The target was a polyketide cyclase / dehydrase and lipid transport protein from Actinoplanes, or possibly one domain of it.

Target sequence: MIEIARVSAESHIAPPYFHERWCDLATHQEWSASMEYLRLEEPLAVGARGVSKPNDGSPAPFMVTALEPGAVYADTTFLRGARLTVHHEVRPAGEGSRLVVHAYLQGRRARVWARRMGNDVQEALRIDLERLVALAESHDRAERM

Starting minibinder sequence: MSKEEFIKEYLLDNLDELEEEYKKGKIKLKEASEDLGEILSFFLENAYGEEKDEAQEAKRKAAKVQSEEEFEEVVKEMRKMLQ

Computed backbone of the complex, before any changes:
């Protein structure tokens, strides 16, 4: 197992917002700058399958591999000879949240994929997490008005 | 297609690529045997009952492979499980 990305953030928004946004794959593009789409072909559940399409890559099959209500969402993309898991976790931090997103590769070609994509994934997840927090906090401001 | 059928098809593709690379001399027996272990480890994350027991035994065999004949025996067992 090769970890190729780990990013974290804090927000004054409570954990359910973030978990709900991670699980709402149809609106993924509202905060992610790196993905063209994430499309489930089954209702959301562990084992549900779909197709992911990064902006500068080919579509690939993926599967939802972890769900813990209000806390965890993970999916796994099946690449040639390896699989990429992106694990999203939110925990309470005071009245708000601490967010951690990390990605890791497994399989016989994991080192090849890590060299090919590791820096790009780290940067994409960093940017995506920053955008998600900004979106959450902008929505909260709008609701308070 | 079910989750189990998808995983098995994906792993069969990985096994085919691995065996091809070994036959072409791109990887040596030790690396090829370790790669069998990786495929079996992923299958085990999704296996139950008798398939789990069979995959665990195949993984133990893969860890002890010291000849091409032993490698091919493990590959044959894995193809049977993944079909």

All structures and outcomes here were computed, with each verdict resting on how a structure prediction model scored the interface and none on an experiment.

## Round 1: M1F and E21K

In the starting binder, Met1 formed a backbone hydrogen bond with target Arg49, and Glu21, on helix 1, formed salt bridges with target Arg108 and Arg109. With both replaced, predicted affinity was far lower, and the binder could not be placed reliably. A lysine facing two arginines was a plausible cause, but its effect could not be separated from that of M1F.

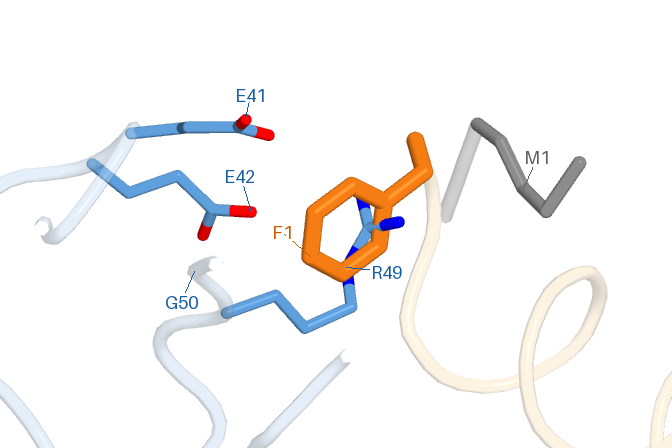
M1F overlaid on the earlier pose, with the old side chain gray, the new one orange, and target Glu41, Glu42, Arg49 and Gly50 blue. Here and below, any dashes link polar atoms that lie close in one sampled model; a bond that most other predictions lack is treated as absent in the text.

## Round 2: D35N

Asp35, on the binder's helix 2, lay against target Arg108 and formed a salt bridge with it. Its replacement by asparagine made the modelled interaction stronger, and this variant became the working design. Asn35, similar in size but neutral, kept the packing and gave up the salt bridge. That charge pair was apparently dispensable, though the contacts did not explain the gain.

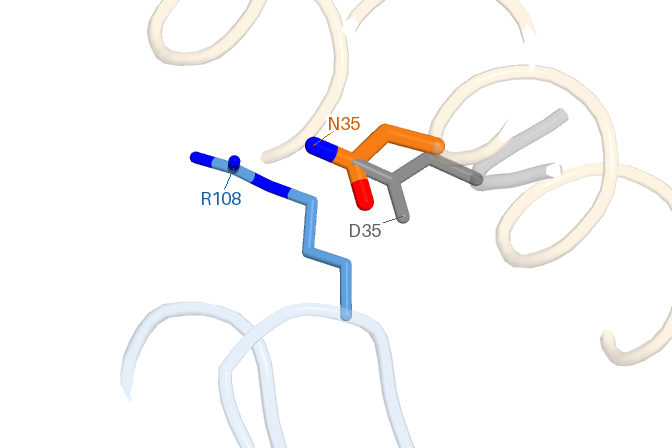
D35N beside target Arg108.

## Round 3: F6K

Binder Phe6, on helix 1, rested on Arg49, Pro61 and Phe78 in the target's strands. The lysine variant was far inferior by the score and had no dependable pose. Lysine probably could not stand in for a broad nonpolar ring, and it would also bring a positive charge close to Arg49.

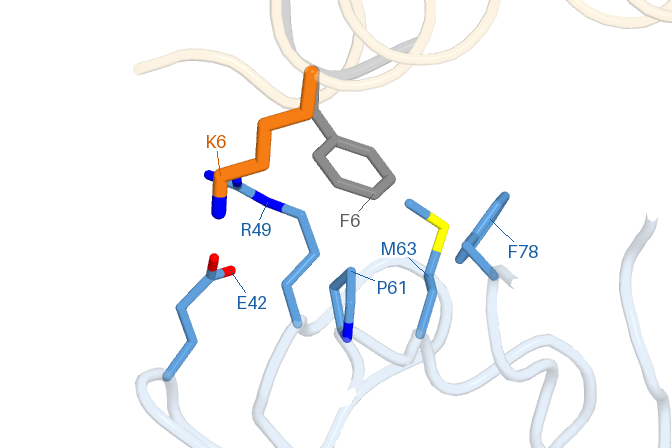
F6K overlaid on the earlier pose, among target Glu42, Arg49, Pro61, Met63 and Phe78.

## Round 4: E38V

Glu38, on the binder's helix 2, only grazed target Gly107 and Arg108. Valine here was expected to hurt greatly, and no convincing complex emerged. Such light contact did not account for the loss. Perhaps the negative charge suited this arginine-rich surface, or the beta-branched valine unsettled the helix.

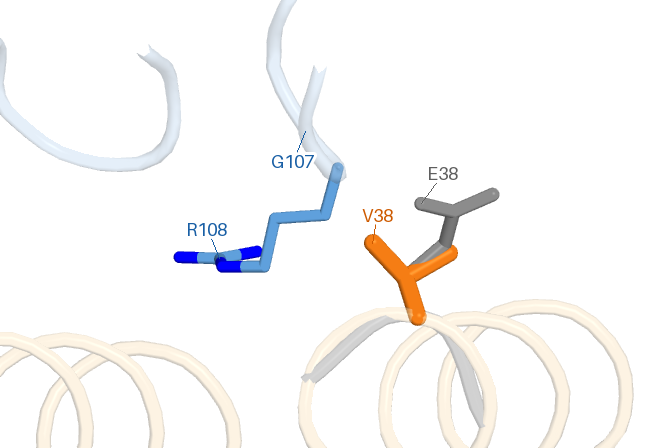
E38V overlaid on the earlier pose, near target Gly107 and Arg108.

## Round 5: N14D

Binder Asn14, on helix 1, was hydrogen-bonded to the backbone of target Gly81. Aspartate raised predicted affinity sharply, and N14D joined D35N in the working design.

Asp14 lay against target Arg108 and formed a salt bridge with it. Elsewhere, binder Phe6 reached target Met63, binder Tyr10 met target Arg83, and binder Glu17 paired with target Arg109. A well-placed charge, added with almost no change in shape, seems to have seated the whole helix better.

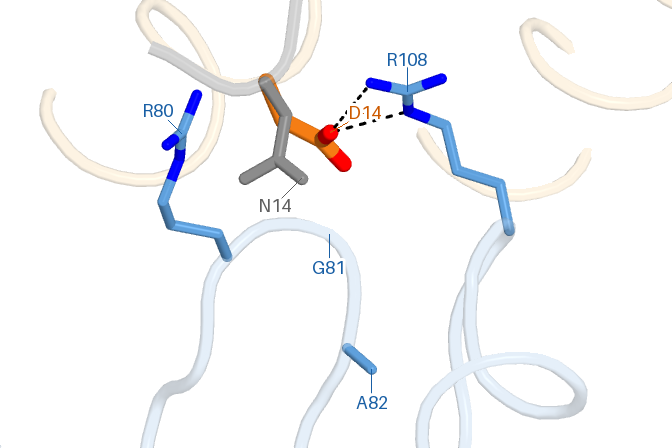
N14D with target Arg80, Gly81, Ala82 and Arg108.

## Round 6: F6K and N35E

Binder Phe6 now touched target Arg49, Pro61, Met63 and Phe78, while binder Asn35 leaned on target Arg108. The double replacement left the modelled interaction much weaker and the pose uncertain. Since F6K had been very damaging alone, it could explain this result, and little could be inferred about glutamate at position 35.

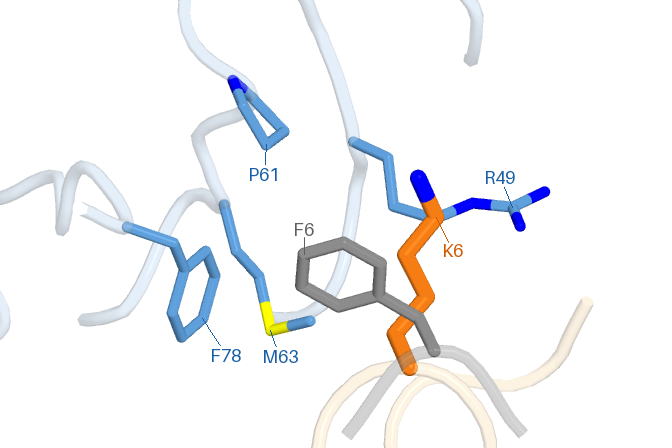
F6K among target Arg49, Pro61, Met63 and Phe78.

## Round 7: S2Y

Ser2, in the loop at the binder's amino terminus, made only glancing contact with target Arg49. The tyrosine variant was inferior by the score and was set aside. Its ring engaged Arg49 no more than serine had, so the extra bulk added no packing, and the contacts gave no clear reason for the decline.

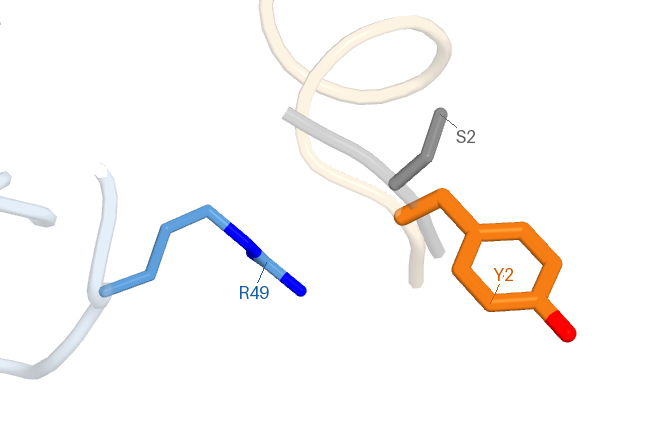
S2Y near target Arg49.

## Round 8: L18D

In the working design, Leu18 on helix 1 just brushed target Arg108. Predicted affinity fell steeply with aspartate in its place.

Asp18 formed no salt bridge with that arginine. Binder Phe6 lost its packing against target Arg49 and Met63, and binder Ile39 lost Arg108, although binder Glu38 gained contacts with target Arg83 and Gly107. Leucine may have helped hold the helices in position. Evidently, an acid near an arginine was not sufficient for a gain.

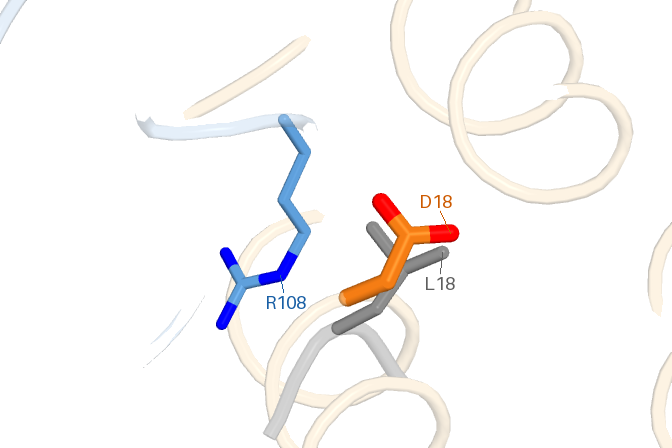
L18D beside target Arg108.

## Round 9: M81L

Binder Met81, on helix 4, had no persistent contact with the target. Leucine left predicted affinity essentially unchanged and was not carried forward. It too stayed out of the interface, while binder Glu38 gained packing against target Arg108 and binder Tyr10 lost it against target Arg83. A conservative replacement away from the site presumably mattered little.

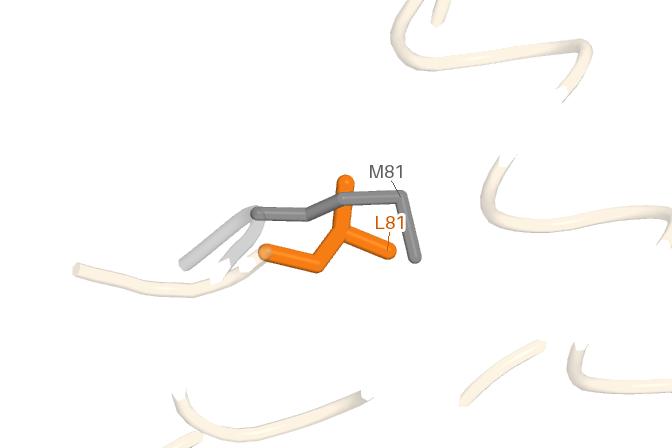
M81L, with no target residue near enough to draw.

## Round 10: F6N

Asparagine replaced the binder's Phe6 ring, which spanned target Arg49, Pro61, Met63 and Phe78. The modelled interaction became far weaker. Asn6 retained only Arg49; binder Met1 also lost its hydrogen bond to that residue, and binder Tyr10 parted from target Arg83. Because asparagine is neutral, the result suggested that losing the ring was costly even without the charge introduced by F6K.

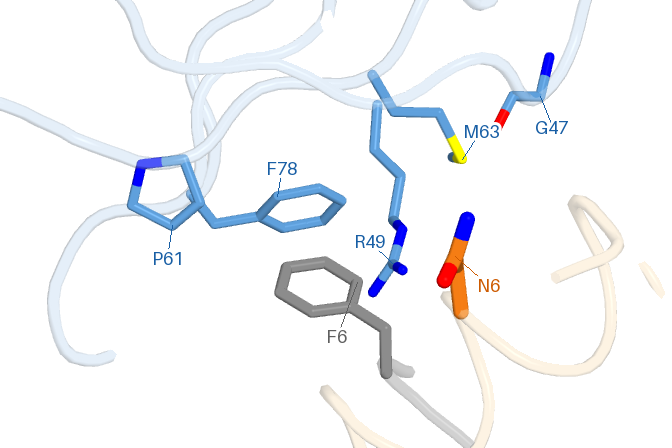
F6N among target Gly47, Arg49, Pro61, Met63 and Phe78.

## Round 11: D14F

Binder Asp14, packed against target Arg108 and paired with its charge, was changed to phenylalanine. By the score the variant was greatly inferior, and its position on the target was unresolved. The replacement removed the carboxylate and probably forced a bulky ring into a polar spot beside the target's loops.

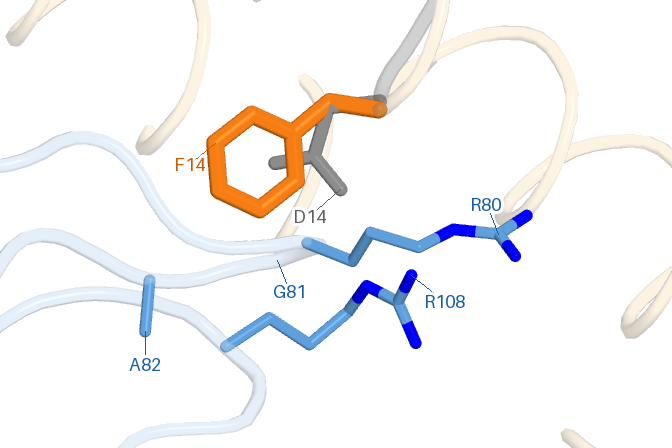
D14F with target Arg80, Gly81, Ala82 and Arg108.

## Round 12: D14S

The same binder aspartate, the salt-bridge partner of target Arg108, was next replaced by small, polar serine. Predicted affinity was much lower.

Ser14 scarcely reached Arg108. Binder Ile39 also lost that arginine, and binder Glu17 lost its bridge to target Arg109; new contacts between binder Glu38 and target Gly107 did not compensate. With asparagine, phenylalanine and serine all well behind aspartate, negative charge was the likeliest requirement at position 14.

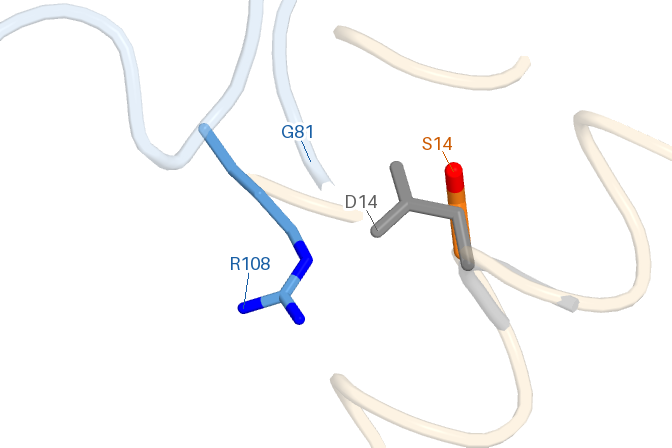
D14S near target Gly81 and Arg108.

## Round 13: F6Y

This replacement added a hydroxyl to binder Phe6, where it met target Arg49, Pro61, Met63 and Phe78. The change was expected to hurt, though less severely than lysine or asparagine. Tyr6 lost Met63 but kept the other partners. The ring apparently preserved most of the fit, while its polar tip may have been awkward to accommodate.

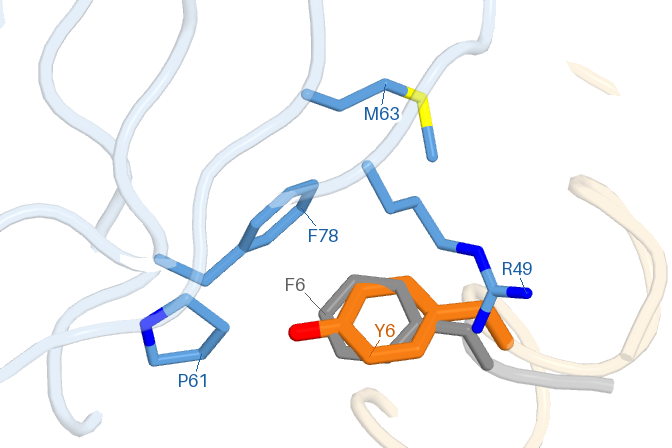
F6Y among target Arg49, Pro61, Met63 and Phe78.

## Round 14: F42Y and Y48E

Binder Phe42, on helix 2, sat against target Phe78 and Arg83, whereas binder Tyr48 lay in a loop without lasting target contact. Together the replacements were superior by the score, and both entered the working design.

Tyr42 kept the same partners, Glu48 remained out of steady contact, and binder Glu38 settled against target Arg108. The hydroxyl may have suited the polar surroundings of Arg83, or the added negative charge may have complemented the basic site from a distance. Neither replacement was tested alone, so neither could be given the credit.

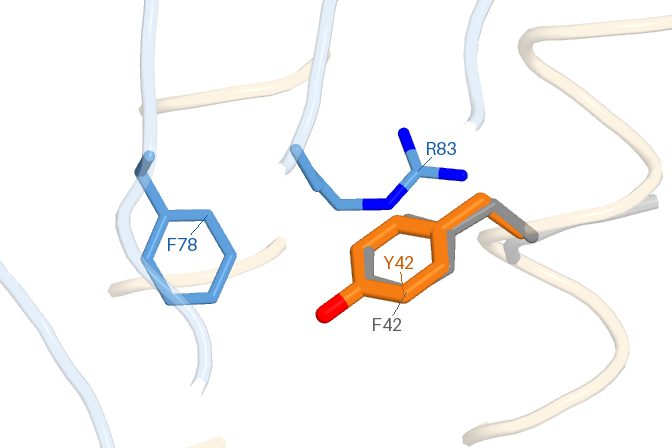
F42Y against target Phe78 and Arg83.

## Round 15: Y42E

The binder's new Tyr42, lying on target Phe78 and Arg83, was exchanged for glutamate. This weakened the modelled interaction greatly. Glu42 and binder Glu45 both formed salt bridges with Arg83, and binder Ile7 reached Phe78, but position 42 no longer touched that ring. Aromatic packing here was probably worth more than the new charge pairs, which must compete with water.

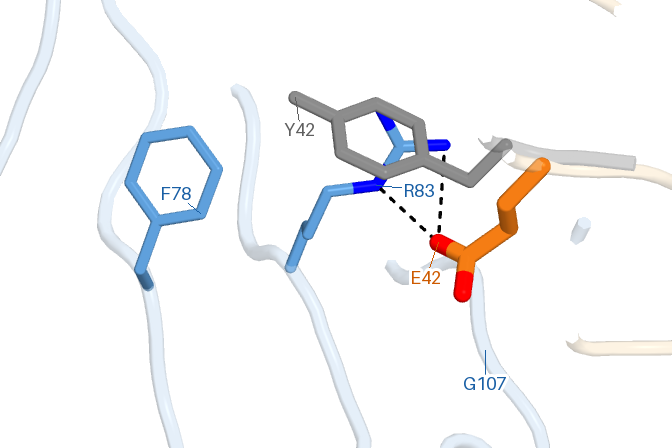
Y42E with target Phe78, Arg83 and Gly107.

## Round 16: F6W and Y10H

Binder Phe6 covered target Arg49, Pro61, Met63 and Phe78. One helical turn along, Tyr10 packed against target Phe78 and Arg83 and hydrogen-bonded to the backbone of target Leu79 and Ala82. Replacing both gave far lower predicted affinity.

Trp6 kept the old partners and added target Phe62, but His10 retained only Phe78. Histidine was probably too short to reach the backbone as tyrosine had, although the bulk of tryptophan could also have contributed.

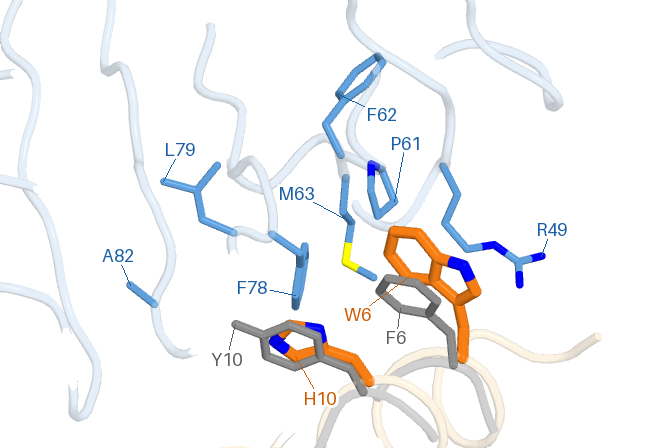
F6W and Y10H among target Arg49, Pro61, Phe62, Met63, Phe78, Leu79 and Ala82.

## Round 17: Y10I and L18T

These replacements removed binder Tyr10, with its backbone hydrogen bonds and its packing against target Phe78 and Arg83, and binder Leu18, which by now rested on target Arg108. The pair was expected to hurt badly, and no trustworthy pose was obtained. Isoleucine has no hydroxyl to offer, and both new residues are beta-branched, which may have strained helix 1. Their separate effects remained unknown.

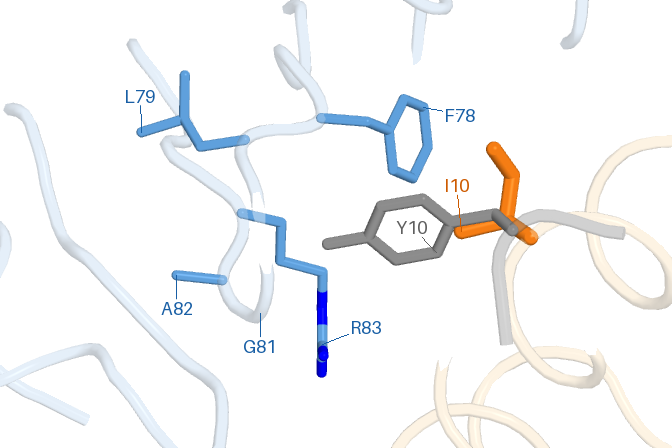
Y10I with target Phe78, Leu79, Gly81, Ala82 and Arg83.

## Round 18: F6L

Leucine, nonpolar but smaller, took the place of binder Phe6 against target Arg49, Pro61, Met63 and Phe78. The variant proved far inferior by the score.

Leu6 held Arg49 and Phe78 but missed Pro61 and Met63. Binder Met1 and Ile7 gained packing against Arg49 and Met63, respectively, while binder Ile39 lost target Arg108. Hydrophobicity alone appeared insufficient without the reach and flat face of a phenyl ring.

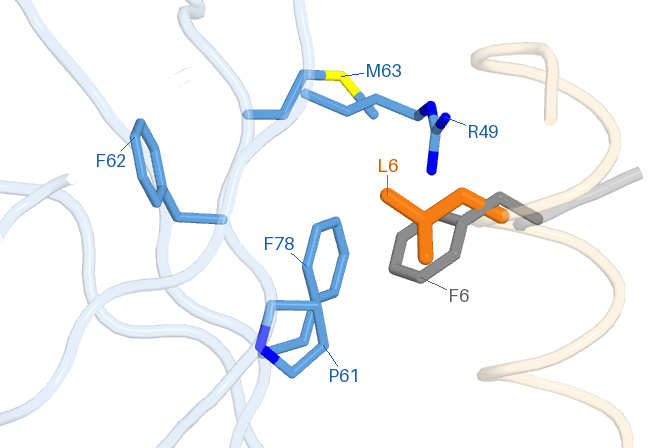
F6L among target Arg49, Pro61, Phe62, Met63 and Phe78.

## Round 19: Y10E and Y42F

Binder Tyr10 and Tyr42 both lay against target Phe78 and Arg83, and Tyr10 also bonded to the backbone of target Leu79 and Ala82. After the two replacements, the modelled interaction was much weaker.

Phe42 kept both partners, whereas Glu10 kept only Phe78. New packing of binder Met1 against target Arg49, and of binder Glu17 against target Arg80, did not make up the difference. The contacts pointed to the loss of Tyr10 as the larger problem, though this round did not isolate it.

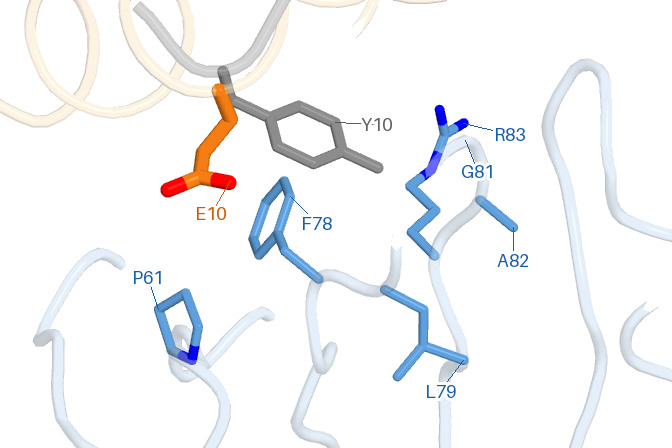
Y10E with target Pro61, Phe78, Leu79, Gly81, Ala82 and Arg83.

## The final design and what the target favored

The best design was that of round 14, carrying N14D, D35N, F42Y and Y48E. Its predicted affinity was far higher than that of the starting binder, and its interface was modelled with confidence.

Final sequence: MSKEEFIKEYLLDDLDELEEEYKKGKIKLKEASENLGEILSYFLENAEGEEKDEAQEAKRKAAKVQSEEEFEEVVKEMRKMLQ

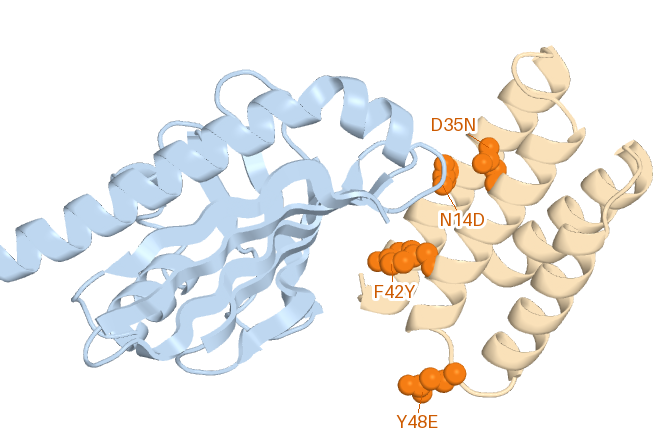
The whole final complex, with the target pale blue, the binder pale orange, and side chains that differ from the start as orange spheres.

The predictions favored a cluster of binder aromatics around target Phe78. Position 6 did best with phenylalanine, which also covered target Arg49, Pro61 and Met63. Tyrosine at position 10 combined packing with hydrogen bonds to the target backbone, although it was only ever replaced alongside another residue. Position 42 called for a ring, with tyrosine preferred when accompanied by Glu48.

At the target's arginine-rich loops, the predictions favored precisely placed acids, above all binder Asp14 against target Arg108. Binder Glu17 bridged to target Arg80 and Arg108, and binder Glu21 to target Arg108 and Arg109, though neither was tested alone. Binder Leu18, Asn35, Glu38 and Ile39 completed the packing around Arg108, with neutral asparagine preferred to aspartate at position 35.

The changes to avoid, by these predictions, were smaller or more polar side chains at binder position 6, loss of the charge at 14, aspartate at 18, valine at 38 and tyrosine at 2. Even on this basic surface, trading a packed aromatic ring for an additional salt bridge was expected to hurt.